The target was a DUF35 domain-containing protein from Chloroflexota, possibly a single domain of it, with the sequence: MNKHLLADLDPYTAAPETDTLGFTPLAVGWLTRQRPIATGKVPANFVAHLLAFCEVGNVVFPWPRPQPCPFCGALPPSEVDGRAYTPGLGEIRVIGEEEIYAAPSLIYHYVVAHNYQPPAEFVTAVLHGPQPGTAEYNALVRSLR

The starting design was a minibinder of 63 residues: MKLTFNFIFRGKRYRLDIFREAEFIMARLFRVDSRGKKFLVLLIAFRPDGSFKVYRFKVRGAD

The site centered on a helical stretch of the target bearing A135, E136, A139, L140, R142, S143 and L144. It also included a largely nonpolar segment, L21 to T24, and an acidic loop, E97 to E99, flanked by I95 and I100. The binder faced these mainly with its strands.

All structures and binding outcomes described here were computed rather than measured. Each candidate was made from the best design so far, called the reference, and compared with it. Edited residues belong to the binder, and the residues they contact belong to the target.

The first candidate carried R60G, at a loop arginine that formed a salt bridge with target E99. Once the edit was made, the predicted interaction was undermined. Glycine kept no steady contact, suggesting that the charge pairing had been useful, although added loop flexibility may also have mattered.

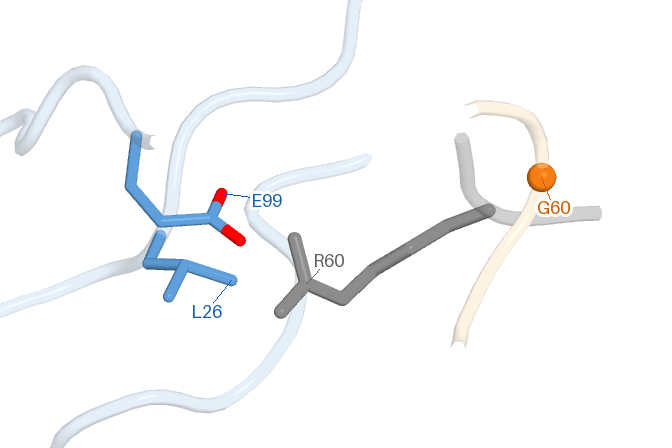
R60G is shown with target L26 and E99, the old side chain in gray, the new in orange and the target residues in blue. The close-ups each come from a single predicted structure, whose polar contacts are dashed; the text follows the consensus of the predictions, so the two can differ.

M26S replaced a strand 3 methionine that grazed target A139, L140 and S143. Benchmarked against the reference, the variant ranked far lower for predicted binding. It could not be placed reliably on the target, so its contacts offered no explanation, but methionine may have filled space that a small polar serine could not.

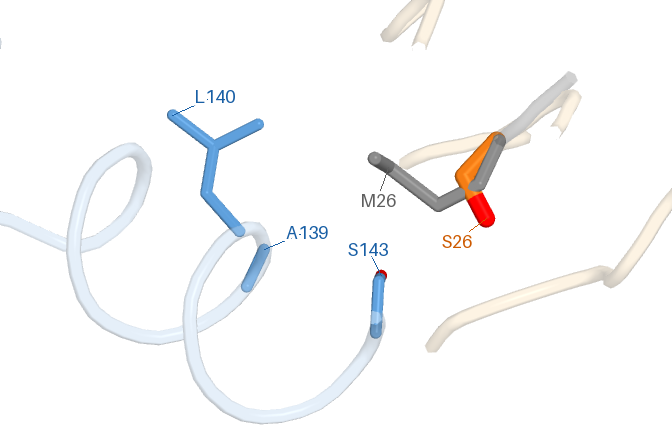
M26S is laid onto the earlier design's pose, with target A139, L140 and S143.

On strand 5, F57L changed a phenylalanine resting against target I100. Predicted affinity increased following the edit, and this candidate became the reference. Leucine reached target F23 as well as I100, while binder M26 settled against A139 and L140, and binder L40 against L21. The smaller nonpolar side chain probably let the sheet sit closer.

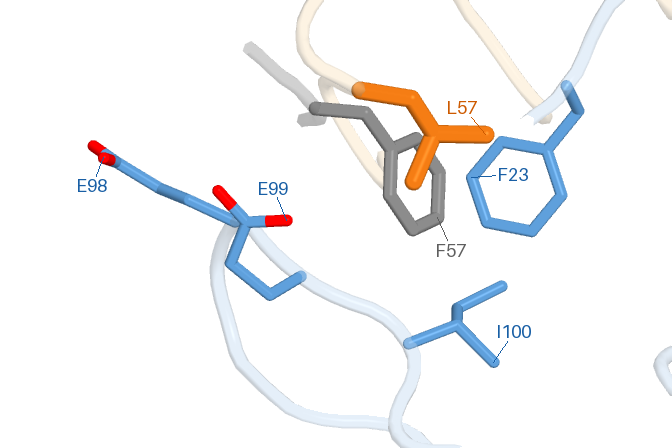
F57L is shown with target F23, E98, E99 and I100.

F39N altered a strand 4 residue that lay against target G22. For this candidate, modelled association was disfavored relative to the reference. Asparagine only brushed L21 and G22. Glycine leaves its backbone exposed, and a flat ring likely covered that surface better than a short amide.

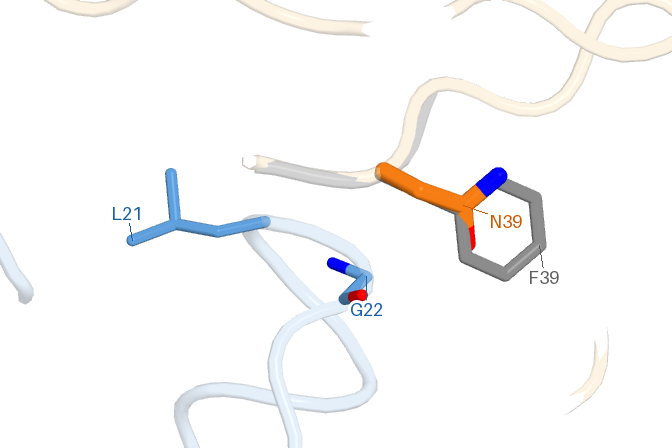
F39N is shown with target L21 and G22.

The next candidate combined F19N and R60E. F19, on strand 2, lay against target S143, while R60 now touched P11 and T24, hydrogen-bonded to the T24 backbone and paired with E99. With both edits made, the predicted interaction was greatly undermined. N19 had no lasting contact, and E60 merely skimmed T13, G22 and T24. Lost packing and repulsion from target E99 were both plausible causes, but their shares could not be separated.

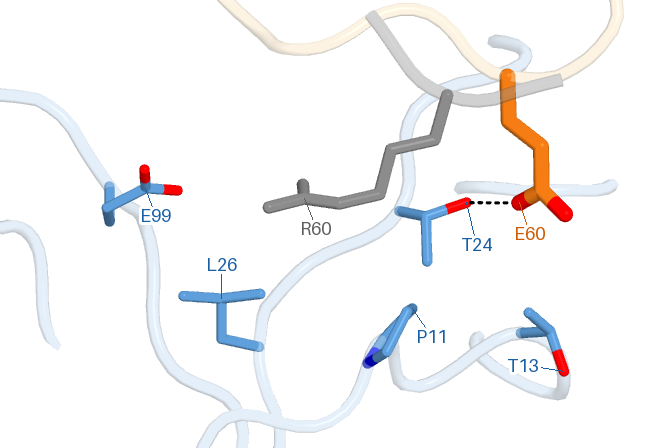
R60E is shown with target P11, T13, T24, L26 and E99.

M26S was then made in the F57L background, where the methionine sat firmly against target A139 and L140. Set against the reference, it ranked far lower for predicted binding. Serine barely reached A139. Binder A45 gained packing with E136 and binder K58 a backbone hydrogen bond with E98, but these apparently could not replace the nonpolar cover on the helix.

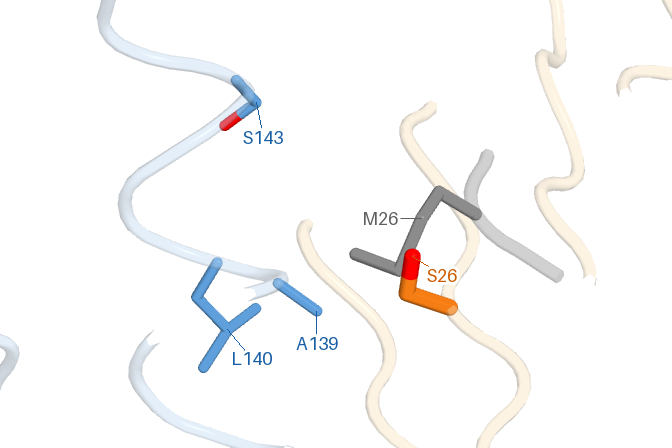
M26S is shown with target A139, L140 and S143.

F30R put arginine in place of a strand 3 phenylalanine that leaned on target L21. Predicted affinity decreased sharply. No dependable bound arrangement emerged, leaving only the inference that a flexible, charged side chain was a poor partner for leucine.

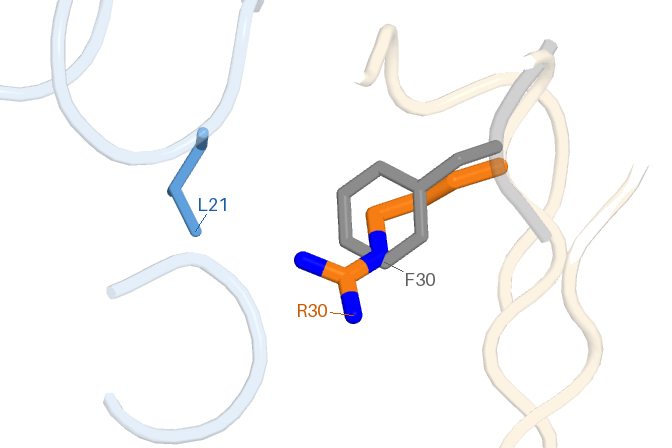
F30R is shown with target L21.

R56K exchanged basic residues at a strand 5 position in faint contact with target E97 and E98. Modelled association was about on par with the reference, which was retained. Lysine made the same glancing contacts, as might be expected of a conservative edit at the margin of an interface.

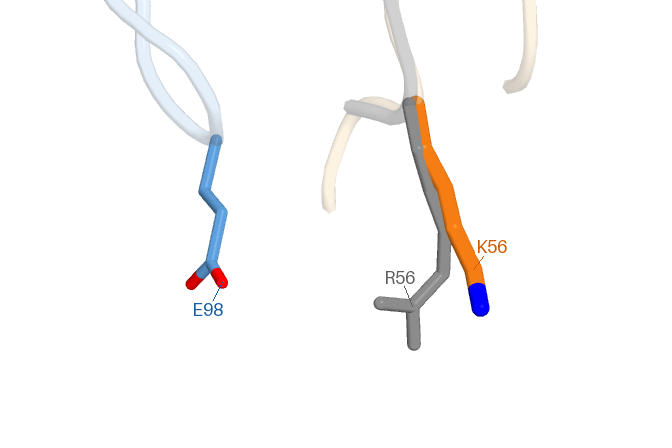
R56K is shown with target E98.

V41A and L42R were made together on strand 4, where neither original residue had steady contact with the target. Once they were made, the predicted interaction was strengthened, and both joined F57L in the reference. Neither new residue engaged the target, so the contacts did not explain the gain, and neither edit could be credited alone.

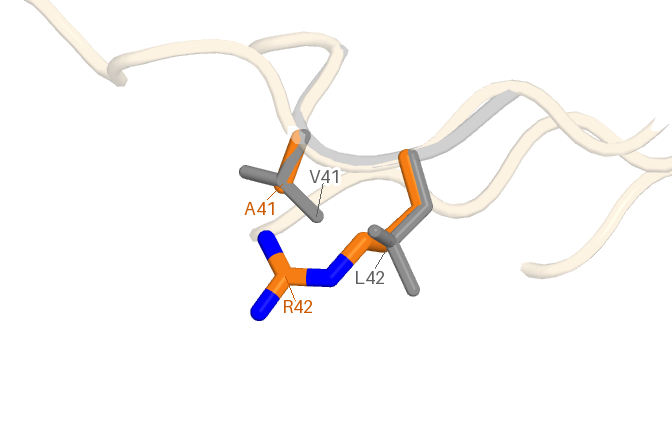
V41A and L42R are shown, with no target residue near enough to draw.

E21W was paired with F30V. Binder E21, on strand 2, lay against target A139 and R142 and formed a salt bridge with the latter, while F30 covered target L21. Compared with the reference, the variant ranked far lower for predicted binding. Its placement was too uncertain to assign contacts. Tryptophan cannot form a salt bridge and valine has less reach than phenylalanine, so either edit could have contributed.

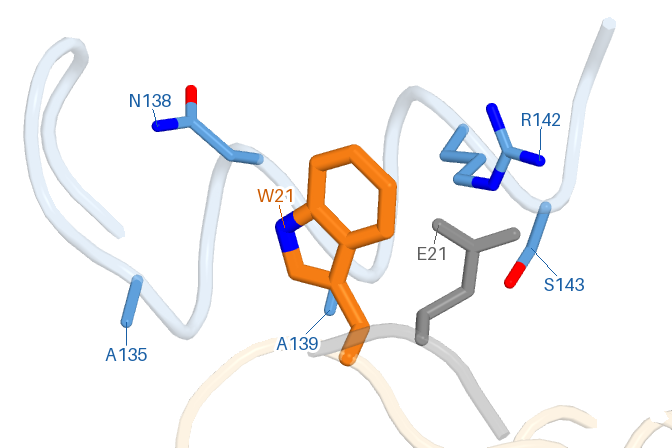
E21W is shown with target A135, N138, A139, R142 and S143.

R28Y replaced a strand 3 arginine that hydrogen-bonded to the backbone of target S143. Following the edit, predicted affinity fell steeply. Tyrosine kept a bond to that backbone, also bonded to the serine itself, and packed with L21 and S143, while binder Y55 gained a hydrogen bond to E136. However, binder M26 lost its packing with A139 and L140, as did binder L43 with L144. The rigid ring may have made its own contacts at the cost of propping the sheet away from the helix.

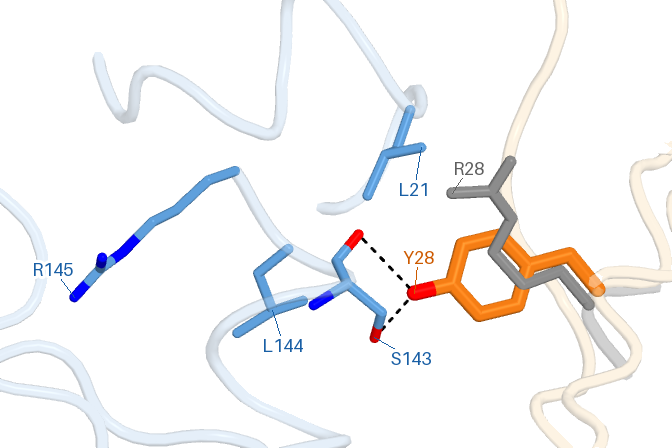
R28Y is shown with target L21, S143, L144 and R145.

Another candidate carried E23D, at a loop residue that grazed target A135, and F39V, at the ring over G22. Its modelled association was strongly disfavored. D23 held no steady contact and V39 only skimmed L21 and G22, although binder L43 gained packing with S143 and Y55 a hydrogen bond to E136. As with F39N, removing the ring was a likely cause, but E23D may have added to the loss.

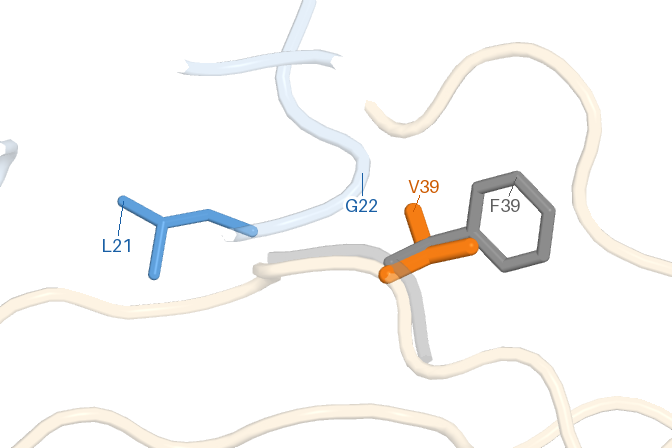
F39V is shown with target L21 and G22.

F24H and F30K changed two aromatic residues of strand 3, the former lying on target A135, E136 and A139 and the latter on L21. Once both were made, the predicted interaction was severely undermined. Histidine kept the same partners, whereas lysine scarcely reached T20 and L21. New contacts from binder A45 and Y55 to E136 did not compensate. The earlier F30R result pointed toward position 30, without excluding a cost from the more polar histidine.

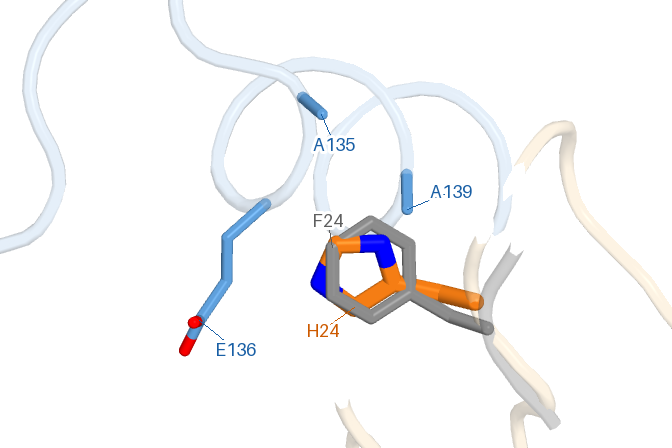
F24H is shown with target A135, E136 and A139.

R28S shortened the side chain that reached the backbone of target S143. Benchmarked against the reference, this candidate ranked lower for predicted binding. Serine made no persistent contact, binder L43 shifted from L144 to S143, and binder Y55 gained a hydrogen bond to E136. Taken with the larger loss for tyrosine, this suggested that arginine was long enough to reach the helix yet flexible enough to leave nearby packing intact.

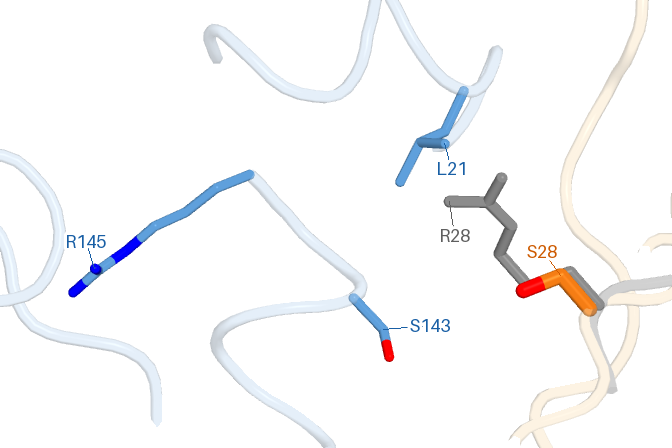
R28S is shown with target L21, S143 and R145.

M26Q came with K53H. M26 covered target A139 and L140, and K53, on strand 5, formed a salt bridge with E97. Predicted affinity decreased greatly. Q26 hydrogen-bonded to S143 and H53 to E97, and binder R28 added contacts with L21 and S143. Meanwhile, binder L43 lost its packing with L144 and binder K58 its salt bridge with E99. The new hydrogen bonds seemed a poor exchange for nonpolar packing and charge pairing, though neither edit was tested alone.

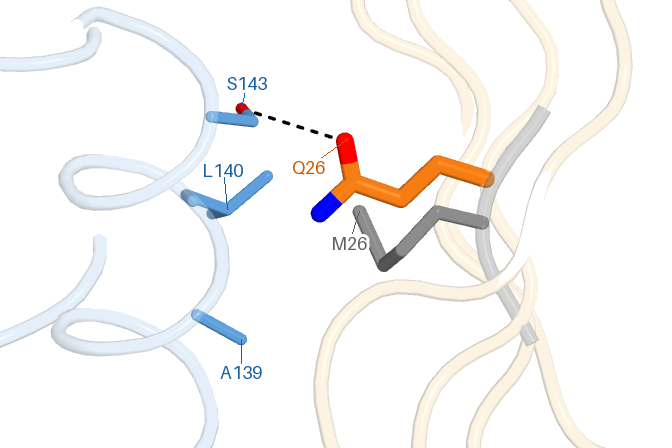
M26Q is shown with target A139, L140 and S143.

F30I and K53I placed isoleucine at the positions contacting target L21 and E97, respectively. For this binder, modelled association was heavily disfavored relative to the reference. I30 had no stable contact, I53 only brushed E136, and binder F39 and L40 lost their packing with G22 and L21. Nonpolar character alone may have been insufficient at position 30, but the missing salt bridge confounded that reading.

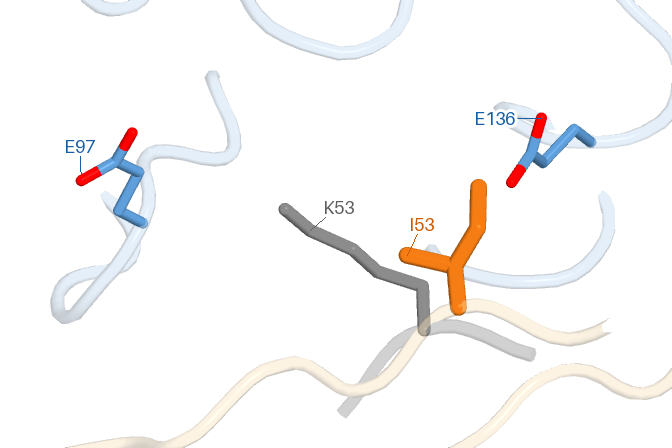
K53I is shown with target E97 and E136.

R56E reversed the charge of the arginine that lightly touched target E97 and E98. With the edit made, the predicted interaction was essentially preserved, and the reference stayed unchanged. Glutamate still grazed E98, and binder L43 gained packing with S143. Tolerance of either charge implied that position 56 contributed little, despite its acidic neighbors.

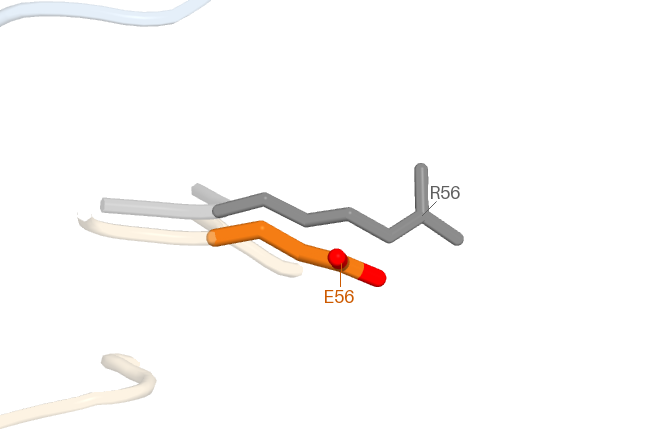
R56E is shown, with no target residue near enough to draw.

Y55T replaced a strand 5 tyrosine nestled against target I95, P130 and L140. Against the reference, the variant ranked lower for predicted binding. Threonine made only slight contact with I95, G96 and L140, and binder K53 lost its salt bridge with E97. It was probably too short to fill this nonpolar patch, and new packing of binder R28 with L21 and L43 with S143 did not make up the difference.

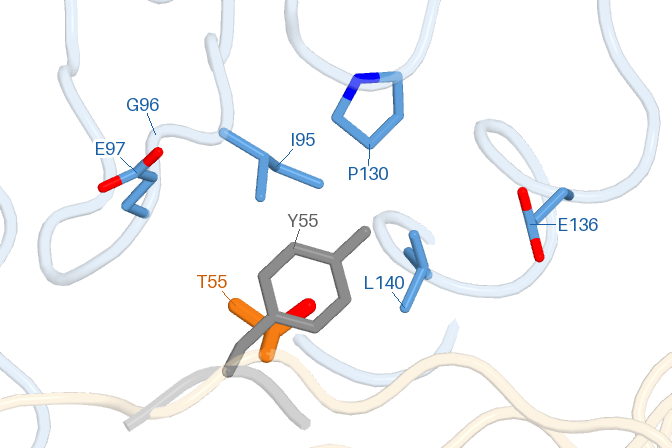
Y55T is shown with target I95, G96, E97, P130, E136 and L140.

A45I enlarged a strand 4 alanine that barely reached target L140. Predicted affinity increased following the edit, which was carried into the reference. Isoleucine packed against both E136 and L140. Its branched side chain, well suited to a strand, likely filled space that alanine had left between the sheet and the helix.

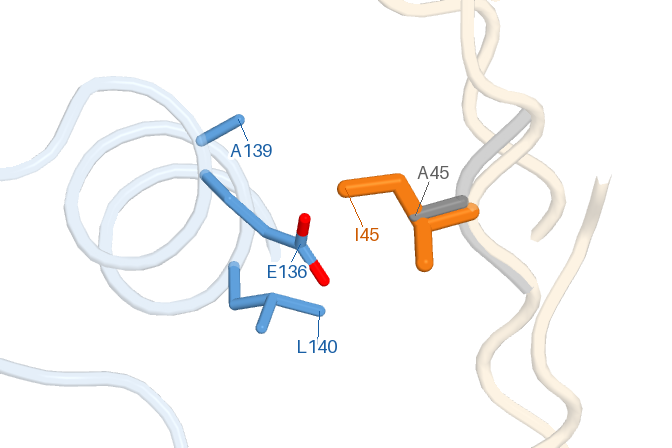
A45I is shown with target E136, A139 and L140.

The best design overall thus carried V41A, L42R, A45I and F57L. It ranked far above the start for predicted binding, and its interface was modelled with confidence. Its sequence was: MKLTFNFIFRGKRYRLDIFREAEFIMARLFRVDSRGKKFLARLIIFRPDGSFKVYRLKVRGAD

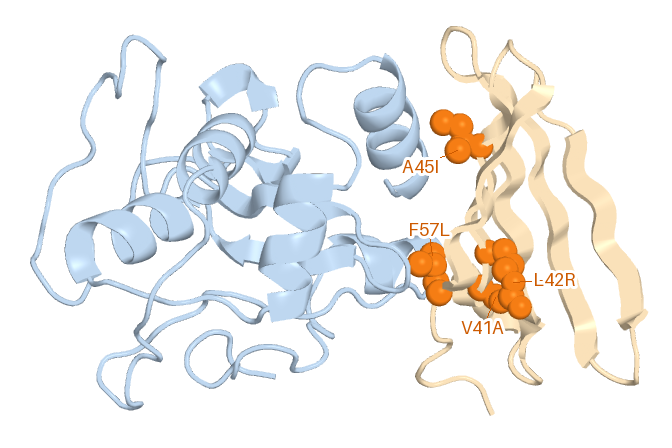
The whole final complex is shown with the target in pale blue, the binder in pale orange and the side chains that differ from the start as orange spheres.

For this target, the predictions favored a closely fitted nonpolar face on the binder's sheet. That meant methionine at position 26 and isoleucine at 45 against the helix around target L140, and leucine rather than phenylalanine at 57, against target F23 and I100. Aromatic rings were preferred at binder positions 30, 39 and 55, over target L21, G22 and the patch around I95, respectively. Binder F19, F24, L40 and L43 completed the packing, though none was varied alone.

Around that face, the predictions favored arginine at binder position 28, reaching the backbone of target S143, and at 60, pairing with target E99. The best model also held salt bridges from binder E21, R47, K53 and K58 to target R142, E136, E97 and E99, respectively, whose separate worth was not established. Binder position 56 accepted either charge, and A41 with R42 was favored as a pair without steady target contact. The changes to avoid, by these predictions, were small or polar replacements at the main packing positions, removal of the charge at 60, and a bulky ring at 28 that gained contacts while its neighbors lost theirs.